The binder covers a surface formed by strands, loops and helices of a bacterial pyridoxamine 5'-phosphate oxidase N-terminal domain-containing protein. It is an 82-residue minibinder with three helices. All structures and binding changes here are computed predictions, not observations.

Target: MREITEKEIRDFIAEWRWGTILAVDGNKPHAVEVSYASDDNYLYCGSRPGGRMAKCIKSNPNAAFKICDSDPEHKKWRAVIIEGVAERITNKEDILYFVRLLAKKMGRPENAFDALAGKIAENPEESNSIRIPLKIMSEKTNWA

Starting binder: NEELKKIFEELLEEFKKELKKKLEEDGDDDDDEERIEKYVKFFDEVAKDAFKSFLSDPSFSDEEILDLIKDFLRFLFAMFQN

Structure prediction before any mutation:
Amino acid sequence: MREITEKEIRDFIAEWRWGTILAVDGNKPHAVEVSYASDDNYLYCGSRPGGRMAKCIKSNPNAAFKICDSDPEHKKWRAVIIEGVAERITNKEDILYFVRLLAKKMGRPENAFDALAGKIAENPEESNSIRIPLKIMSEKTNWA
Amino acid sequence: NEELKKIFEELLEEFKKELKKKLEEDGDDDDDEERIEKYVKFFDEVAKDAFKSFLSDPSFSDEEILDLIKDFLRFLFAMFQN
């Protein structure tokens, strides 16, 4: 087991595209699996509108995001946990930016998911489009 | 064009059926039938708007639109089941 560099952490975040939002529901944990995208400063993701995760983030924005990659036999793995205060994305321009990051992350034309951005922007208070600063990151690996 | 619309409608109905089933089996404890129908309606509206957008862009071939809409539906499904 070795210490992972910040560059390796950032490369893993950029490479991967699926992970877990972790939030608090009162004094209980809650977690959901979501697609994500990132830039140099933030990890962006969203969950279903008006769902439990959306309610959790509204009531307590302290959150974490975990990505994990392992081989099927679990002999090699790497994991990153990003902790922070989730910021809800509610204005139209930032929603479009987020959705276009997702489209690019999936290797699609940047405007391919614009319909989603438009629909989120119609009712932003119900959606759970969030970003988490890439500041407090912890990692583990036995990735040779 | 007419064949593409038929394919999209069949895919959309299949995804909506599976989404509703998934939410009924594995959804939040607070989710009742009314709330689940609201999620399915949101899914339906977004998918239809995306399809209209793809159709209106002359730079996309029918094959490209089919590929994009399948991918978009899979993305939305993953988002809404959680």
């Amino acid at each position: 087991m070795r210490e992972i560099t910040e560059k390796e952490i950032r490369d893993f975040i950029a490479e991967w595209r699926w992970g877990t939002i972790l939030a608090v529901d009162g004094n209980k944990p809650h977690a959901v699996e979501v697609s994500y995208a990132s830039d140099d400063n933030y990890l962006y993701c969203g969950s279903r509108p008006g769902g439990r995760m959306a309610k959790c983030i509204k009531s307590n924005p302290n959150a974490a995001f975990k990505i994990c990659d392992s081989d099927p036999e679990h002999k090699k793995w790497r994991a990153v946990i990003i902790e922070g205060v989730a910021e809800r994305i509610t204005n139209k321009e930032d929603i479009l930016y987020f959705v276009r990051l997702l489209a690019k992350k999936m290797g699609r034309p940047e405007n391919a998911f614009d319909a989603l951005a438009g629909k989120i922007a119609e009712n932003p208070e119900e959606s759970n489009s969030i970003r988490i600063p890439l500041k407090i990151m912890s990692e583990k690996t036995n990735w040779a | 064009n007419e064949e593409l619309k038929k394919i999209f409608e069949e895919l959309l109905e299949e995804f909506k059926k599976e989404l509703k089933k998934k939410l009924e089996e594995d959804g939040d404890d607070d989710d009742d039938e009314e709330r689940i129908e609201k999620y399915v309606k949101f899914f339906d509206e977004v998918a239809k708007d995306a399809f209209k957008s793809f159709l209106s862009d002359p730079s996309f071939s029918d094959e490209e639109i089919l590929d994009l809409i399948k991918d978009f539906l899979r993305f939305l499904f993953a988002m809404f089941q959680n």

Every change is in the binder. Each round builds on, and is compared with, the best design so far, called the template.

Round 1 makes N82E at the binder's C-terminus, where asparagine rests on target V32 and hydrogen-bonds to the E33 backbone. The variant looks like neither a better nor a worse predicted binder than the template. Glutamate forms a salt bridge with target R48 and bonds to the R52 and M53 backbones, but the E33 bond goes and binder D28 leaves R52. Gains and losses probably cancel.

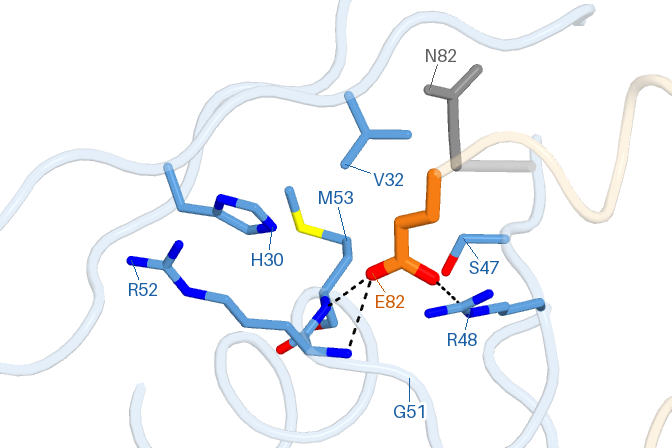
N82E near target V32, R48, R52 and M53, with the old side chain gray, the new one orange and target residues blue. In every panel, a dashed line is a polar contact in that particular model; only those that persist from model to model count as bonds in the text.

Round 2 makes R35Y in helix 2, where arginine bonds to the target's G50 backbone, close to the like-charged K55. Once it is made, the predicted interaction is essentially preserved. Tyrosine only grazes the target's R48–G51 loop, so relief from repulsion may offset the lost bond.

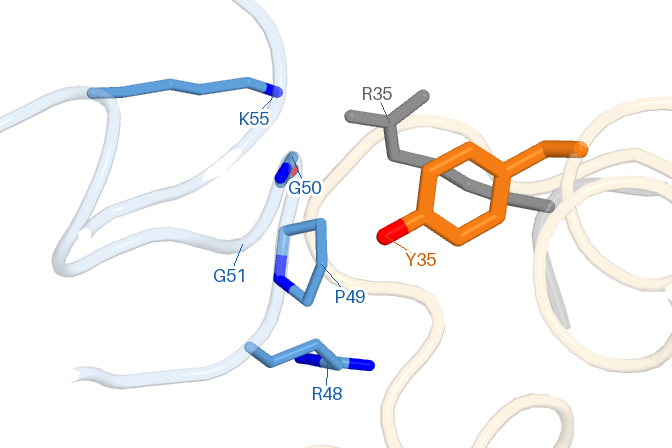
R35Y beside target R48–G51 and K55.

Round 3 combines D49N in helix 2 with L68K and D71S in helix 3. D49 skims target A115 and K119, L68 skims R108, P109 and A112, and D71 pairs with R108. Predicted call: far worse. The model cannot place the binder reliably. Removing acids and adding lysine near target arginine may be unfavorable, though no single change can be blamed.

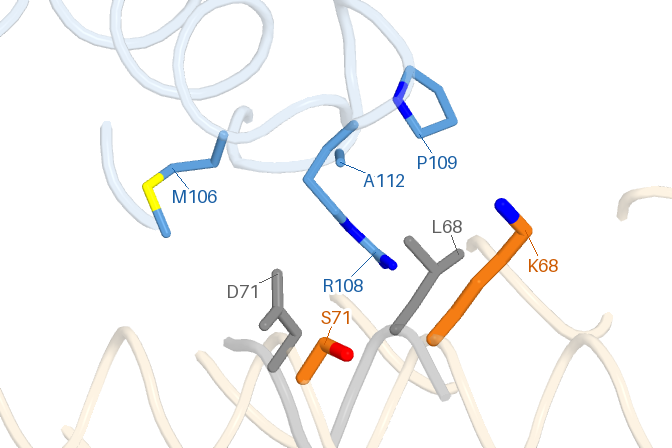
L68K and D71S near target M106, R108, P109 and A112.

In round 4, L23D replaces a helix 1 leucine lying against target R48. As modeled, it appears to impair binding. Aspartate makes a salt bridge with R48, but binder D31 loses its own and D28 leaves target R52. The new acid seems to displace an existing pairing while giving up nonpolar contact.

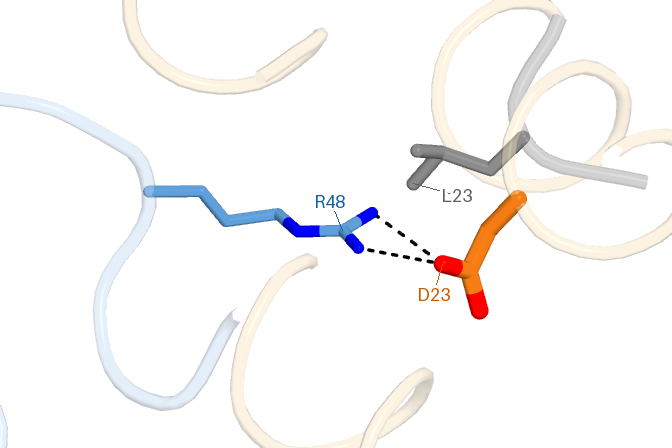
L23D next to target R48.

Round 5 makes V46T in helix 2, where valine sits against target L116 and K119. Summary of the prediction: a neutral change. Threonine keeps both contacts, probably because it has nearly the same shape.

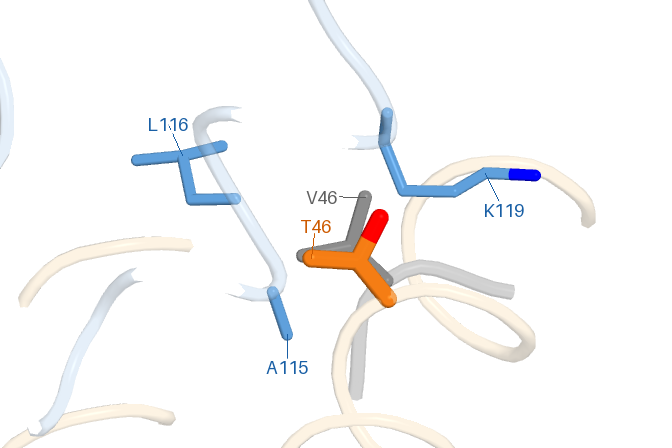
V46T facing target A115, L116 and K119.

Round 6 combines Y39Q, D49Q and F75T. Y39, in helix 2, touches target R48 and bonds to the G50 backbone, while D49 skims A115 and K119. F75, in helix 3, nestles among target S35, L102, M106, F113 and L116. The variant looks like a worse predicted binder than the template. Q39 bonds to R48 and the P49 backbone, Q49 stays marginal, and T75 retains only M106 and F113. An underfilled hydrophobic pocket is a plausible cause, although binder D28 and D31 also lose their target partners.

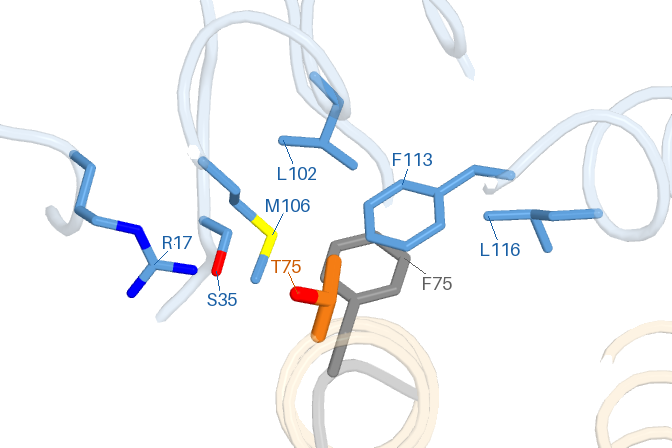
F75T among target S35, L102, M106, F113 and L116.

Round 7 makes D71F, removing the helix 3 aspartate that pairs with target R108. Once it is made, the predicted interaction is strengthened. Phenylalanine lies against target M106, R108 and F113, and binder L68 settles onto P109. Covering this largely nonpolar patch seems worth more than the salt bridge. D71F enters the template.

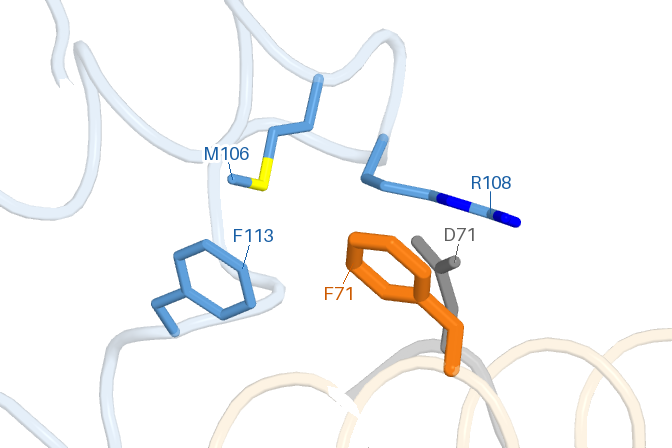
D71F beside target M106, R108 and F113.

Round 8 combines E45D, F71V and F80L. E45, in helix 2, pairs with target K119, and F71 covers M106, R108 and F113. F80, in helix 3, touches R48 and P49 and bonds to R48 through its backbone. Predicted call: no real difference. D45 keeps the salt bridge, V71 reaches only R108, and L80 makes little contact. New packing by binder Y39, V46 and L68 may compensate. The template keeps F71.

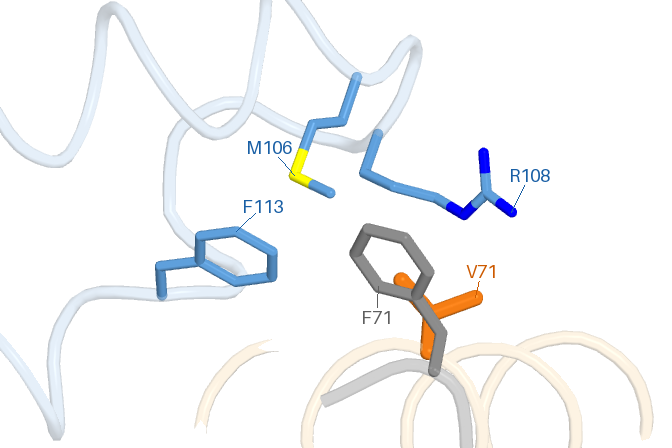
F71V near target M106, R108 and F113.

In round 9, D31L replaces a loop aspartate paired with target R48. It appears to leave modeled binding unaffected. Leucine hardly reaches R48, while binder R35 finds a salt bridge with target E126. The original pairing seems dispensable or readily offset.

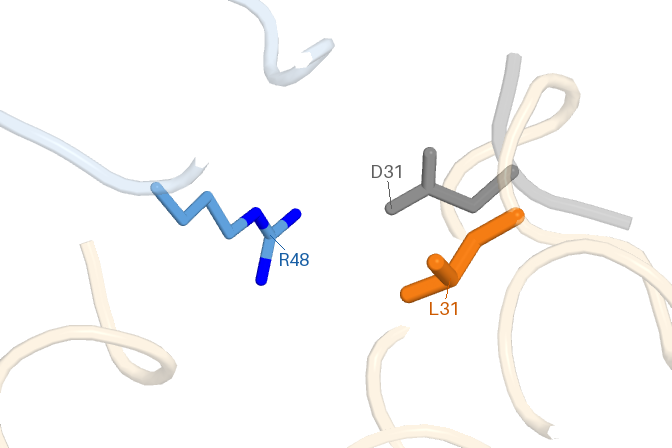
D31L near target R48.

Round 10 combines Y39V, S53E and F80L. Y39 lies on target R48 and G50, S53 in helix 2 has no lasting target contact, and F80 touches R48 and P49. Summary of the prediction: an improvement. V39 and L80 both rest on R48, E53 reaches A115, and binder M79 meets L116. Smaller side chains at the loop may let the helices seat better, but the credit belongs to the set. All three enter the template.

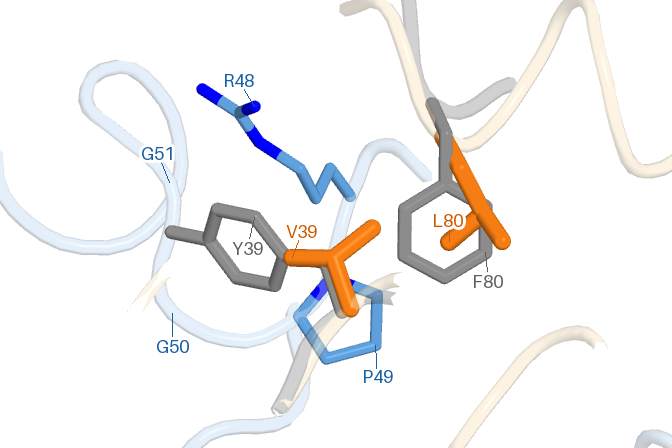
Y39V and F80L along target R48–G51.

Round 11 makes F60Y in a binder loop, where phenylalanine rests on target P109. The variant looks about level with the template in predicted binding. Tyrosine keeps that contact and adds a hydrogen bond to target N111, which may be worth little because water offers similar bonds.

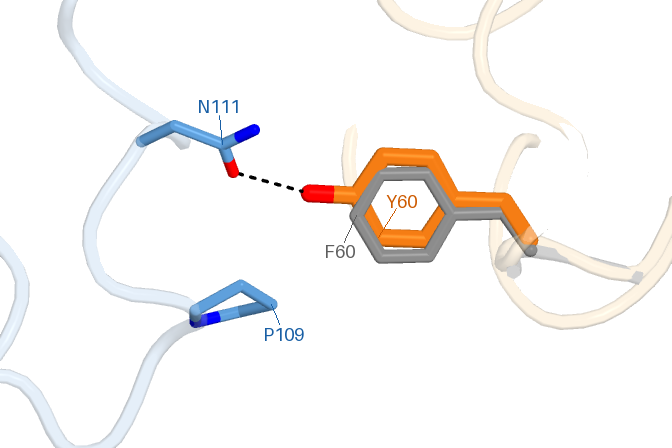
F60Y beside target P109 and N111.

Round 12 makes F71Y, adding a hydroxyl to the ring on target M106, R108 and F113. Once it is made, the predicted interaction is severely undermined. Tyrosine touches the same residues, but the binder shifts and its F75 loses target M106. Since aspartate also trails phenylalanine here, and valine is tolerated in combination, the site probably disfavors polar groups.

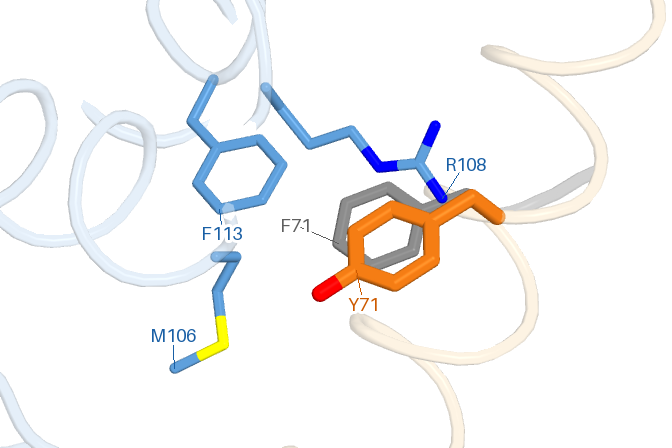
F71Y against target M106, R108 and F113.

Round 13 combines K70L, L73M and F75Y in helix 3. K70 and L73 have no stable target partners, while F75 contacts target L102, M106 and F113. Predicted call: far worse. No dependable binding arrangement emerges, so there are no contacts to explain the drop or assign blame.

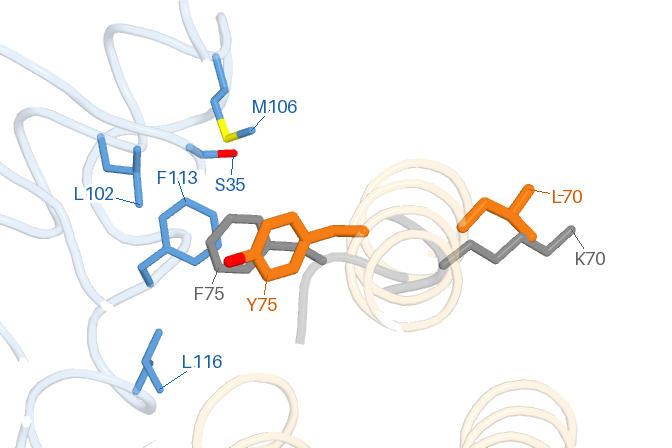
F75Y and K70L laid onto the template's pose, with target S35, L102, M106, F113 and L116.

Round 14 joins F75Y, again at target L102, M106 and F113, with N1S at the N-terminus and K17A in helix 1, neither of which steadily touches the target. The set appears to leave modeled binding unaffected. Y75 keeps the pocket contacts, and binder M79 gains a backbone bond with target R48. Tyrosine can apparently fit here, which points to K70L, L73M or the combination as the trouble in round 13.

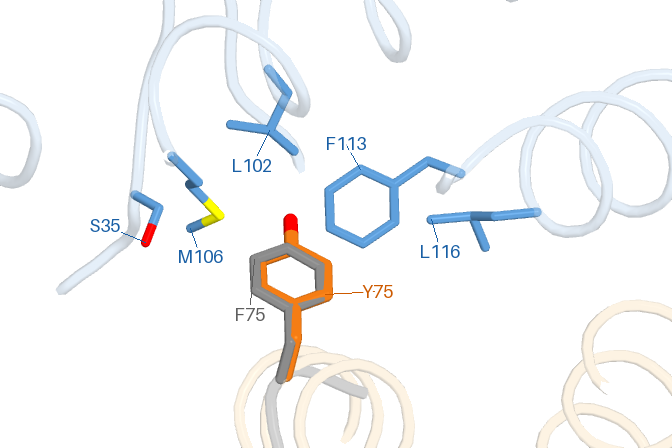
F75Y among target S35, L102, M106, F113 and L116.

Round 15 combines E45Y, E53L and F72H. E45 pairs with target K119, E53 touches A115, and F72, in helix 3, lies on F113. Summary of the prediction: a large setback. The binder shifts. Y45 touches K119 without a salt bridge, L53 only brushes N111 and D114, and H72 stays on F113 while bonding to the A112 backbone. Both the lost charge pair and the more polar ring on a hydrophobic patch may contribute.

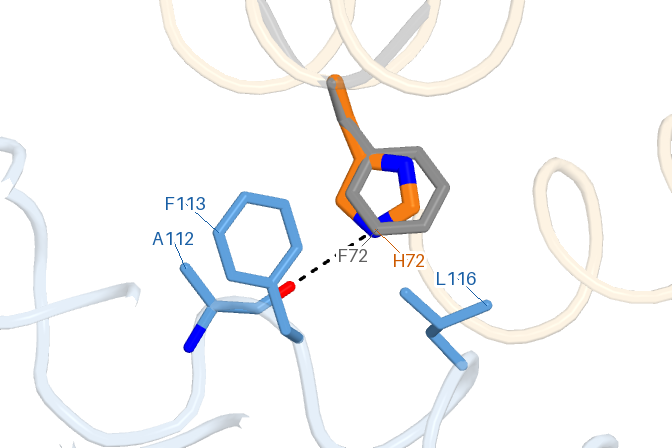
F72H near target A112, F113 and L116.

Round 16 makes L76V in helix 3, where leucine now only grazes target L116. The variant looks like a better predicted binder than the template. Valine is just as marginal, but binder F72 gains contact with target L116 and F75 with S35. Trimming this side chain probably lets the neighboring rings settle closer. L76V enters the template.

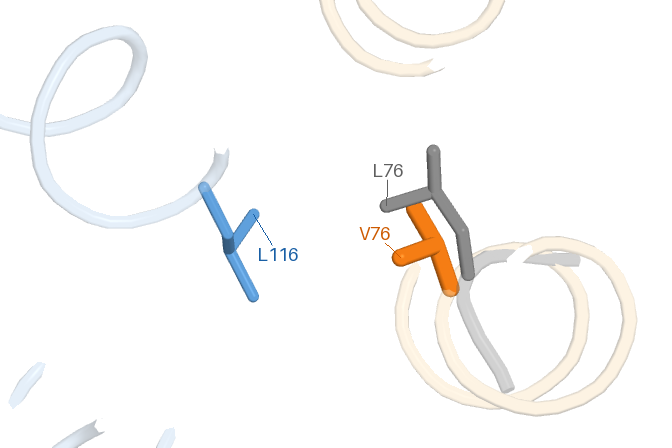
L76V near target L116.

That template is the best design overall. It carries Y39V, S53E, D71F, L76V and F80L, and is predicted to bind far better than the start, with a confidently modeled interface.

Final binder: NEELKKIFEELLEEFKKELKKKLEEDGDDDDDEERIEKVVKFFDEVAKDAFKEFLSDPSFSDEEILDLIKFFLRFVFAMLQN

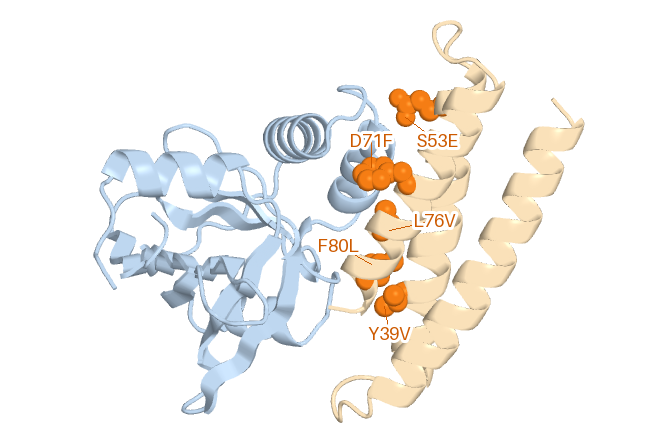
The whole final complex, with the target pale blue, the binder pale orange and side chains that differ from the start as orange spheres.

For this target, the predictions favor a nonpolar face on binder helix 3. Phenylalanines at 71, 72 and 75 cover target L102, M106, F113 and L116, with a compact valine beside them at 76. Binder F42, V46 and M79 add packing around target L116, while F54, F60 and L68 cover A112 and P109. Smaller aliphatic residues at 39 and 80 suit the target's R48 loop, at least together with E53. At the rim, binder E45 and D67 pair with target K119 and R108, though neither is tested alone.

The predictions argue against tyrosine or aspartate at binder position 71 and aspartate at 23. Less certainly, because they come with other changes, threonine at 75, histidine at 72, lysine at 68 and losing the acid at 45 are best avoided. Added polar bonds at 60 and 82 bring no predicted gain, so close nonpolar fit appears to be what this surface rewards most.